User: A phenylalanine exposed in a loop stands out on this target, the N-terminal domain of the co-chaperone DjlA from Litorimonas cladophorae. What does the starting nanobody do with it? Here are the two chains.
Target: MKNADTDNVMRAVAHILAVTVLLDRRQKDQEMIEFCHSVMTINQRLRPGVILPRKTILSWYEAEREKIAIALANDTDDTFKTQALEKIRDPELRRSVLASIFAICICDYEFQDEEAAFIKIALNIWKSGMPSLDEMTLIAG
Starting nanobody: EVQLVESGGGLVQAGESLRLSCAASGSISDFAFQGWYRQPPGKQREGVAAIFRFGFINYAESVKGRFAISKANAKNTVYLQMNSLRPEDTAVYYCKVLFGGDYYWGQGTQVTVSS

In silico complex, binder last:
Amino acid sequence: MKNADTDNVMRAVAHILAVTVLLDRRQKDQEMIEFCHSVMTINQRLRPGVILPRKTILSWYEAEREKIAIALANDTDDTFKTQALEKIRDPELRRSVLASIFAICICDYEFQDEEAAFIKIALNIWKSGMPSLDEMTLIAG
Amino acid sequence: EVQLVESGGGLVQAGESLRLSCAASGSISDFAFQGWYRQPPGKQREGVAAIFRFGFINYAESVKGRFAISKANAKNTVYLQMNSLRPEDTAVYYCKVLFGGDYYWGQGTQVTVSS
Repeated sequence: MKNADTDNVMRAVAHILAVTVLLDRRQKDQEMIEFCHSVMTINQRLRPGVILPRKTILSWYEAEREKIAIALANDTDDTFKTQALEKIRDPELRRSVLASIFAICICDYEFQDEEAAFIKIALNIWKSGMPSLDEMTLIAG
Repeated sequence: EVQLVESGGGLVQAGESLRLSCAASGSISDFAFQGWYRQPPGKQREGVAAIFRFGFINYAESVKGRFAISKANAKNTVYLQMNSLRPEDTAVYYCKVLFGGDYYWGQGTQVTVSS
């Protein structure tokens, strides 16, 4: 797999997870920790041996977050959220991303209506089953 | 503080079923997360099944299709229906909830599956 192709996939992953963070407008510290952990974990699986530093992920997020927040505020027909999700085609990657979405949603001990709606959209588009509990390290035990 | 009491464990033969219950002292409709965990003999505790606020449900791969998690809000109780039990399902089963910024554990109930 070419580095440019996997860079584009990792950008799509980070974008979906940033959407998840920005759907919850409170208590972002724990969500940011989980966001970075999830991006790094997926990168390690997708690109073994390629280092993606936490600072690089945070710099990207700071550069993108206002644009994403504006797009979400205008996303009354779910087109923006749907287009973001459609960039992930691989079924195993889809399950990993969905597991990370759940981890972000519950990491601060709250689960918001908007986050649940986003998960429902993902399940509908991806037509994949729920991720296994083994894939969800935050709650695995 | 939430109090959790598991019940329904016991000794059964392979292929049989058991239903575990976890009674909670708080309203379970407000929990962000409710789950069942198990600790097999000599092993680390592992996740079995989880039910999230808004009704999302996840299972460990090893129990998928055999176990079913559910809840009865009126009884403040979470259930684990365990069908087609196998000897490797032998473990102490624990209930866990996430409420008010903390995780709470029950004391556990023993399930033993003989071949």

Expert: That residue is target Phe111, counting straight along the chain, as I do for both proteins. The binder's second loop, CDR2, gathers around it: Phe52, Arg53, Phe54 and Phe56 all pack there, and the Arg53 side chain hydrogen-bonds to the Phe111 backbone. Phe56 also reaches target Phe102, Ala116, Ile119, Lys120 and Leu123. Elsewhere, CDR1 residue Phe33 packs on Ile139, and CDR3 residue Leu98 on Tyr109. All of this is in silico: the structures are modelled, and binding effects are judged by how a model rates the interface, not by measurement.

User: I'll compare each mutation with the parent sequence, meaning the best design so far. Before I put Tyr59→Val, in CDR2, on the order sheet, tell me: does it hurt binding to the target?

Expert: No, it is predicted to be essentially neutral, so the parent sequence stays. Tyr59 shares a backbone-to-backbone hydrogen bond with target Leu133, and Val59 shows no steady contact. That bond never used the tyrosine side chain, and its loss seems to cost little here.

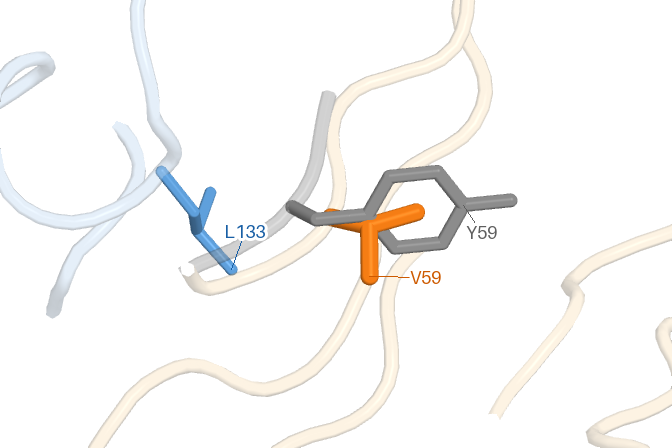
Tyr59→Val in close-up, with the old side chain in gray, the new one in orange and target Leu133 in blue. The close-ups each come from a single predicted structure, whose polar contacts are dashed; a bond that most other predictions lack is treated as absent in the text.

User: Next, two CDR2 mutations together, Arg53→His and Phe56→Met. Does the binder attach to the target better than before?

Expert: No, it is predicted to attach far less well, and neither mutation is kept. The model no longer places the binder reliably, so the new contacts can't be read. At stake were Arg53's hold on Phe111 and Phe56's broad packing. Methionine lacks an aromatic ring and histidine is shorter than arginine; either change could matter, and this round can't separate them.

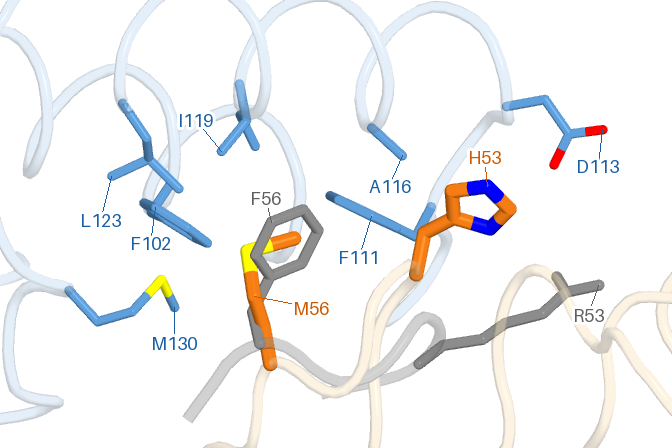
Arg53→His and Phe56→Met near target Phe102, Phe111, Asp113, Ala116, Ile119, Leu123 and Met130.

User: Where does Arg53→Pro alone land relative to the parent sequence?

Expert: Far below it, by prediction, so arginine stays. Arg53 packs on Phe111 and hydrogen-bonds to its backbone; with proline, the modelled position of the binder becomes untrustworthy. A likely reason is that proline is short, uncharged and stiff, a poor stand-in for a long, positively charged side chain.

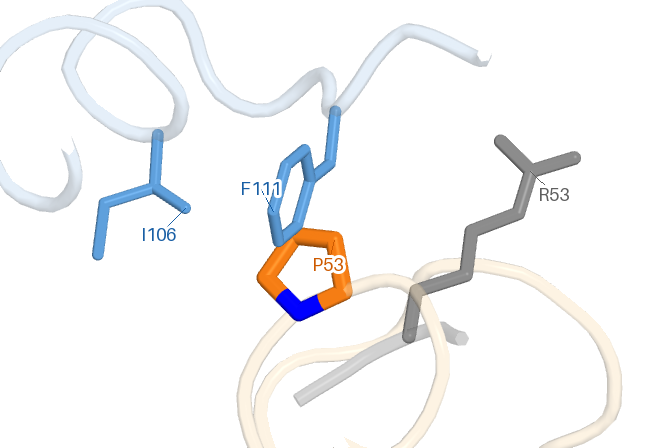
Arg53→Pro laid onto the earlier design's pose, beside target Ile106 and Phe111.

User: How does Phe54→Trp, also in CDR2, alter the way the binder recognises the target?

Expert: Recognition is predicted to worsen greatly, and the mutation is dropped. Phe54 packs on target Phe111, Gln112, Asp113 and Ala116. For Trp54 the model offers no dependable arrangement. Tryptophan keeps the aromatic character but is larger and just as rigid, so it may not fit the space phenylalanine fills.

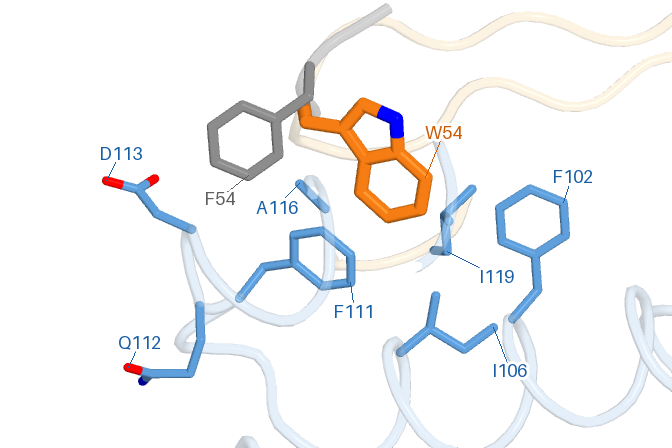
Phe54→Trp near target Phe102, Ile106, Phe111, Gln112, Asp113, Ala116 and Ile119.

User: Does the binder bind the target better with Phe56→Ile in CDR2 and Tyr103→Ala in CDR3?

Expert: No, much worse, according to the prediction, and the parent sequence is unchanged. Phe56 has the wide packing surface described earlier, while Tyr103 has no steady target contact. The variant's pose is too uncertain to interpret. Losing the aromatic ring at 56 is a plausible cause, but the paired mutation at 103 keeps that unproven.

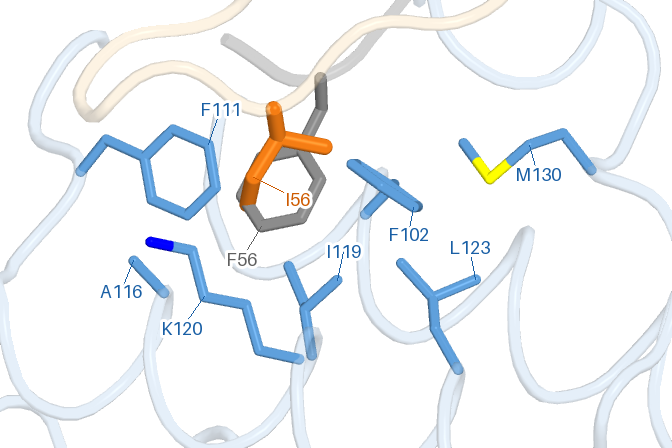
Phe56→Ile near target Phe102, Phe111, Ala116, Ile119, Lys120, Leu123 and Met130.

User: Now Gly101→Asp, in CDR3. Does this one hurt binding?

Expert: Yes, predicted binding suffers, though less drastically than in the previous round. Glycine stays. Gly101 only brushes target Tyr109, and the aspartate variant can't be placed with confidence. Glycine has no side chain, so adding one may crowd this spot.

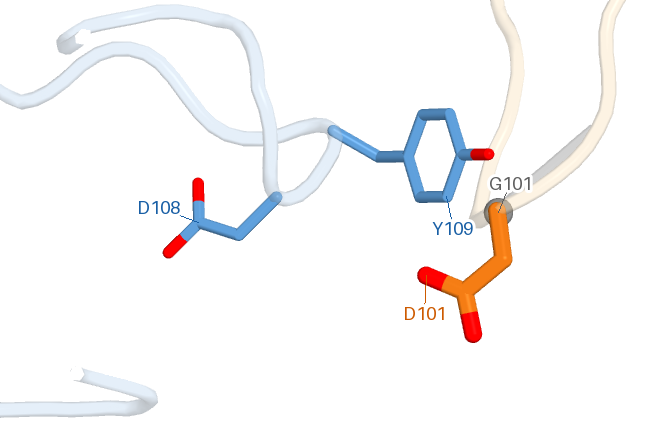
Gly101→Asp laid onto the earlier design's pose, beside target Asp108 and Tyr109.

User: And Tyr103→Gln, by itself? Does the binder attach better than before?

Expert: Yes, far better, by prediction, and Gln103 is carried forward. Tyr103 had no steady contact; Gln103 packs on target Tyr109, and Phe33 now also packs on Ile106. The smaller, polar side chain may settle more easily beside that tyrosine, although these contacts look modest for so large a gain.

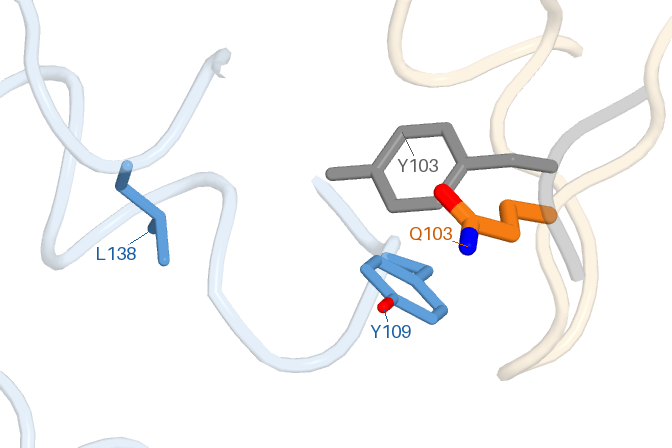
Tyr103→Gln beside target Tyr109 and Leu138.

User: With Gln103 in the parent sequence, where does the pair Tyr59→Arg and Gly101→Met land?

Expert: Far below the parent sequence in the predictions, so both are rejected. Arg59 has only marginal contact with Ser132 and Leu133, without the backbone bond to Leu133. Met101 skims Lys28, Gln30, Asp108 and Tyr109. Phe33 loses Ile106, Asn58 loses Met136, and Glu61's backbone bond to Asp134 disappears. Added bulk at 101 may again be unwelcome, but the mutations came together.

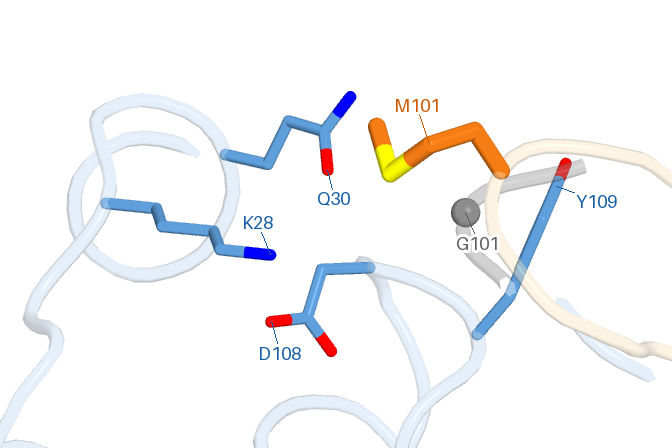
Gly101→Met near target Lys28, Gln30, Asp108 and Tyr109.

User: How does Arg53→Lys change recognition?

Expert: Recognition is predicted to be about the same, so the parent sequence keeps Arg53. Lys53 still packs on Phe111 but loses the hydrogen bond to its backbone. Glu61 gains packing on Ser132, while Phe33 loses Ile106. Lysine is also long and positively charged, which may be why it is tolerated where proline was not.

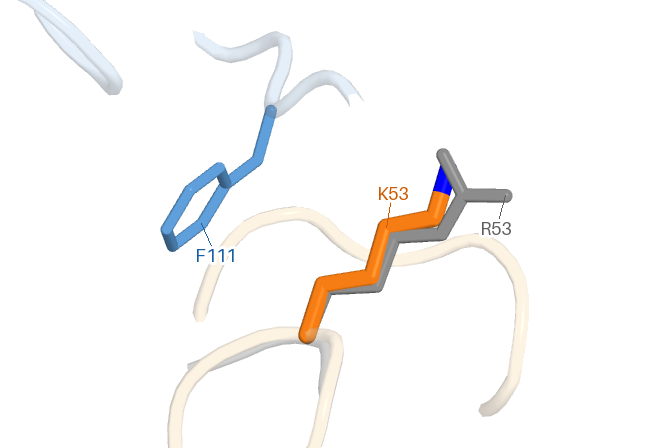
Arg53→Lys beside target Phe111.

User: Back to CDR3. Does the binder do better with Gln103→Pro?

Expert: No, worse, the model predicts, and glutamine stays. Pro103 still packs on Tyr109, so that contact alone can't account for glutamine's advantage. Tyr37, in the framework, loses its packing on Gly141. Proline is rigid and lacks glutamine's polar side chain, either of which may contribute.

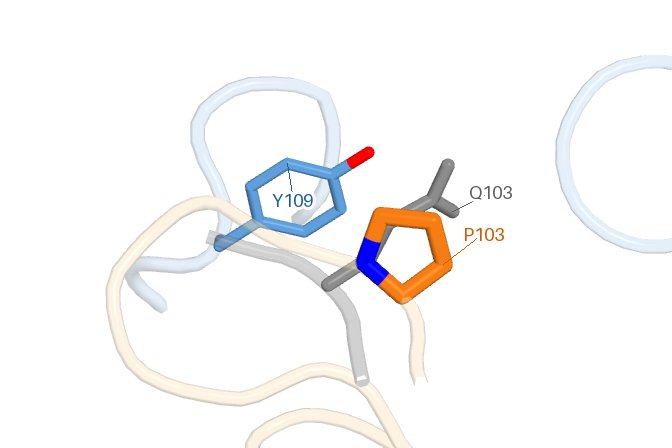
Gln103→Pro beside target Tyr109.

User: Before I order Phe54→Arg with Asp102→Arg, the first in CDR2 and the second in CDR3: do they hurt binding?

Expert: No, the pair is predicted to help, and both arginines join the parent sequence. Arg54 gives up Phe54's packing on Phe111 and Gln112 but keeps Ala116 and forms a salt bridge with target Asp113. Arg53 gains a salt bridge to the same aspartate. Arg102, like Asp102, only grazes Tyr109. Opposite charges meeting at Asp113 offer a sensible explanation, but the share due to each mutation is unknown.

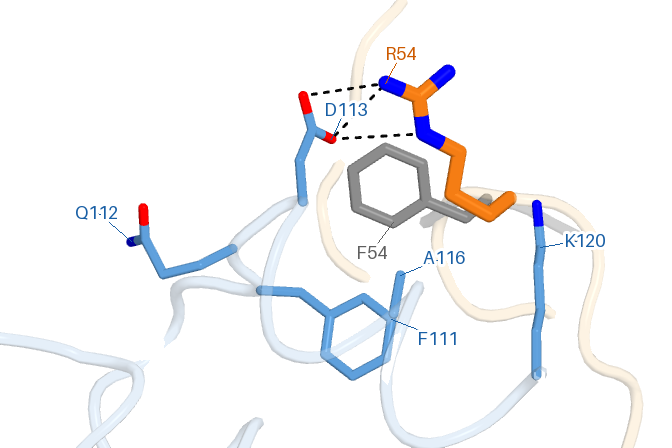
Phe54→Arg near target Phe111, Gln112, Asp113, Ala116 and Lys120.

User: Does Phe56→Pro, with nothing else changed, make the binder attach better?

Expert: No, far less well, by prediction, and it is not adopted. In the current parent sequence Phe56 packs on Phe102, Phe111, Ala116, Ile119, Lys120, Leu123 and Met130. The proline variant has no pose worth trusting. Proline is smaller and not aromatic, so it probably can't cover that greasy surface.

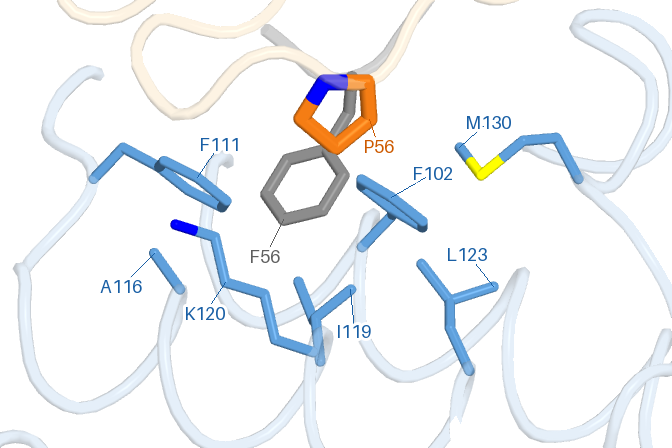
Phe56→Pro laid onto the earlier design's pose, near target Phe102, Phe111, Ala116, Ile119, Lys120, Leu123 and Met130.

User: Where do Arg54→Leu and Phe56→Leu land together?

Expert: Far below the parent sequence, in the model's estimate, so neither is kept. Leu54 packs on Ala116, Ala117 and Lys120, and its backbone hydrogen-bonds to Lys120, but the salt bridge from position 54 to Asp113 is gone. Leu56 loses Phe111 and Leu123. Arg53 gains Gln112, while Ala50 loses Leu133. Losing a charge at 54 and a ring at 56 could each hurt; their effects aren't separated.

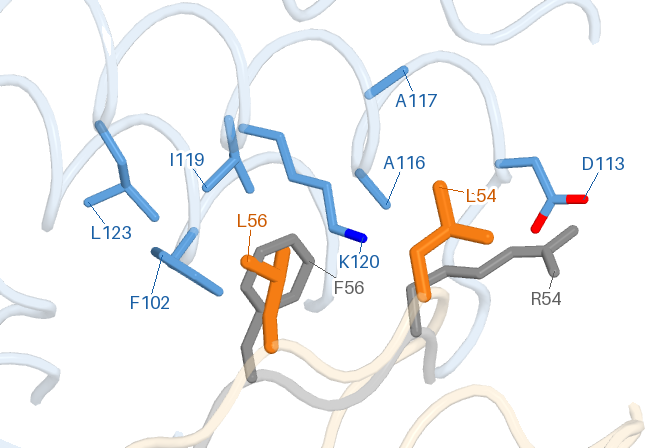
Arg54→Leu and Phe56→Leu near target Phe102, Asp113, Ala116, Ala117, Ile119, Lys120 and Leu123.

User: How does Phe33→Thr, in CDR1, alter recognition?

Expert: It is predicted to worsen recognition severely, and phenylalanine stays. In this parent sequence Phe33 makes only slight contact with Ile106, and the threonine variant has no well-defined pose. Threonine is smaller and more polar, a weaker match for a greasy neighbour, but so slight a contact doesn't explain the size of the drop.

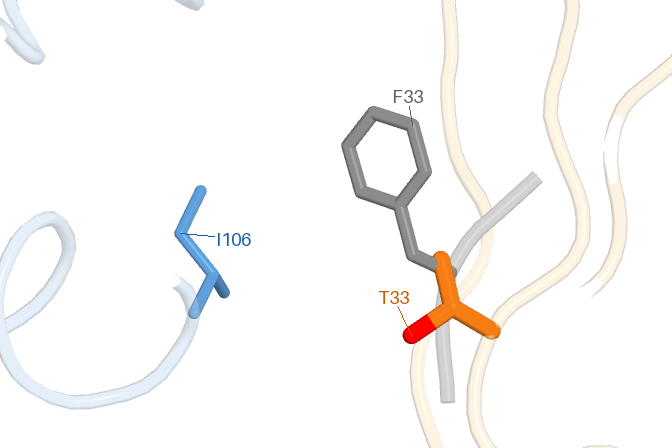
Phe33→Thr beside target Ile106.

User: Does the binder bind better with Ala32→Leu in CDR1 plus Phe52→Trp in CDR2?

Expert: No, much worse, by prediction, and both are discarded. Ala32 packs on Glu110, whereas Leu32 packs on Tyr109 and Phe111. Trp52 keeps Ile106 and Met136 and adds Ile139, but loses Phe102 and Phe111. Asn58 gains Met130, yet Tyr37 loses Ile139 and Arg53 loses both its hydrogen bond to Phe111 and its salt bridge to Asp113. The extra bulk may disturb its surroundings, though which mutation is responsible stays open.

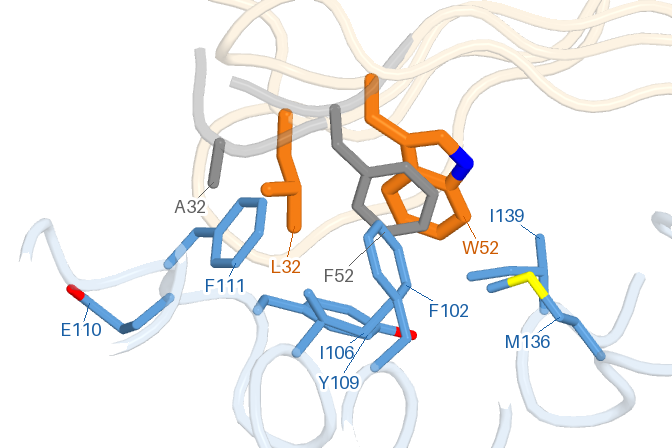
Ala32→Leu and Phe52→Trp near target Phe102, Ile106, Tyr109, Glu110, Phe111, Met136 and Ile139.

User: Do Arg54→Lys and Phe56→Met, both in CDR2, hurt binding?

Expert: Yes, predicted binding suffers badly, and the parent sequence stands. Lys54 loses the salt bridge to Asp113 and the packing on Ala116; its backbone hydrogen-bonds to Lys120 instead. Met56 keeps most of phenylalanine's contacts but loses Leu123. Asn58 gains a hydrogen bond to the Leu133 backbone, and Tyr37 loses Ile139. The lost salt bridge and the lost ring are both candidates, and the pairing hides which matters more.

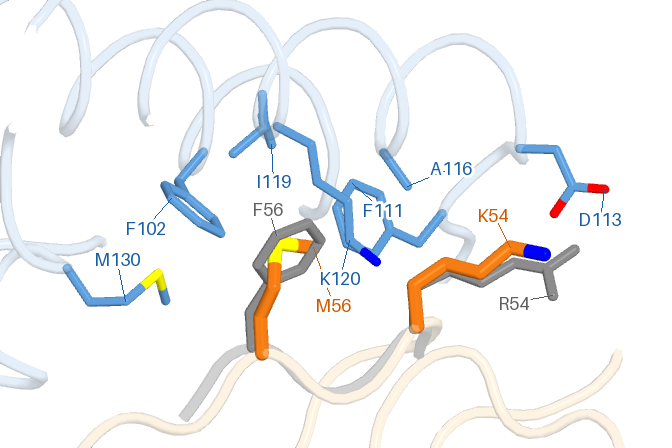
Arg54→Lys and Phe56→Met near target Phe102, Phe111, Asp113, Ala116, Ile119, Lys120 and Met130.

User: In CDR3, is Gly101→Tyr an improvement?

Expert: No, the binder is expected to attach far less well, so glycine remains. Gly101 lies lightly against Asp108, Tyr109 and Glu110, and the tyrosine variant can't be positioned credibly. A large side chain probably crowds a place that suits glycine.

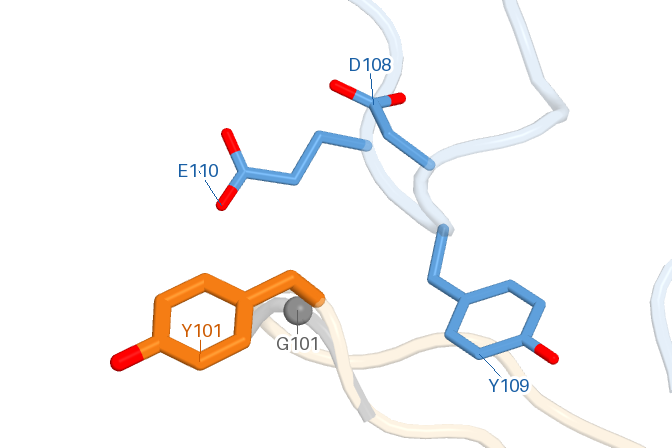
Gly101→Tyr laid onto the earlier design's pose, near target Asp108, Tyr109 and Glu110.

User: Where does Asn58→Ala, in CDR2, land?

Expert: Above the parent sequence, by prediction, and Ala58 is carried forward. Asn58's side chain hydrogen-bonds to the Pro131 backbone and packs on Leu133 and Met136; Ala58 keeps only Leu133. Phe52 also loses Phe111. A small, nonpolar residue may suit Leu133, but the contacts show losses, so they don't really explain the gain.

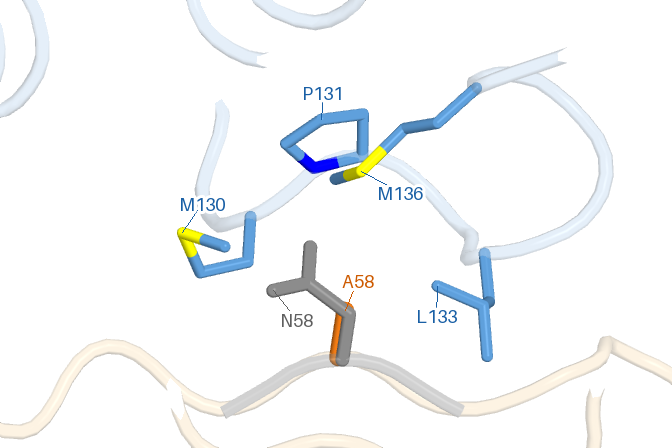
Asn58→Ala near target Met130, Pro131, Leu133 and Met136.

User: Which design stands as the overall best?

Expert: The one carrying Tyr103→Gln, Phe54→Arg, Asp102→Arg and Asn58→Ala, predicted to be far better than the start.
Final nanobody: EVQLVESGGGLVQAGESLRLSCAASGSISDFAFQGWYRQPPGKQREGVAAIFRRGFIAYAESVKGRFAISKANAKNTVYLQMNSLRPEDTAVYYCKVLFGGRQYWGQGTQVTVSS

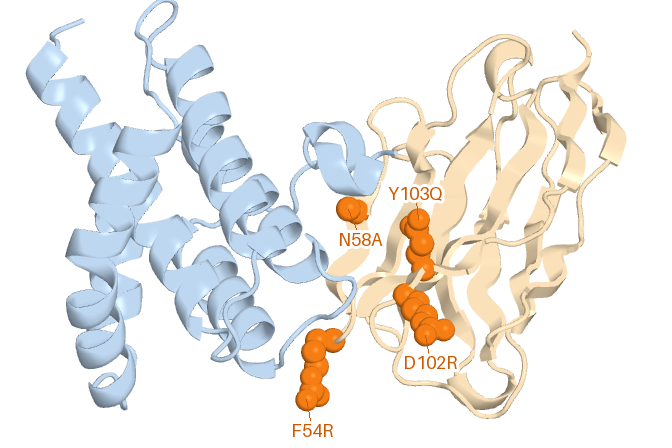
The whole final complex, with the target in pale blue, the binder in pale orange and the side chains that differ from the start as orange spheres.

User: So what does this target want from a binder?

Expert: The predictions favor a CDR2 that combines greasy and positively charged side chains. Position 56 wants phenylalanine against the surface from Phe102 to Met130: proline alone fails badly, and isoleucine, methionine and leucine fail in combinations. Position 53 wants a long, positive side chain near Phe111; arginine and lysine rank alike, while proline should be avoided. At 54, arginine can pair with Asp113, though its gain came alongside Asp102→Arg. Tryptophan fails there alone; leucine and lysine fail only alongside changes at 56.

Position 58 favors small alanine beside Leu133, for reasons the contacts leave unclear. Position 59 tolerates valine. Phe33 is best kept, and Phe52 probably too, though its tryptophan swap was tested only with Ala32→Leu. In CDR3, glutamine at 103 is favored over tyrosine or proline near Tyr109, and 101 should stay glycine: aspartate and tyrosine each do worse there, and methionine fails in a pair. Whether any of these designs binds in reality remains unknown.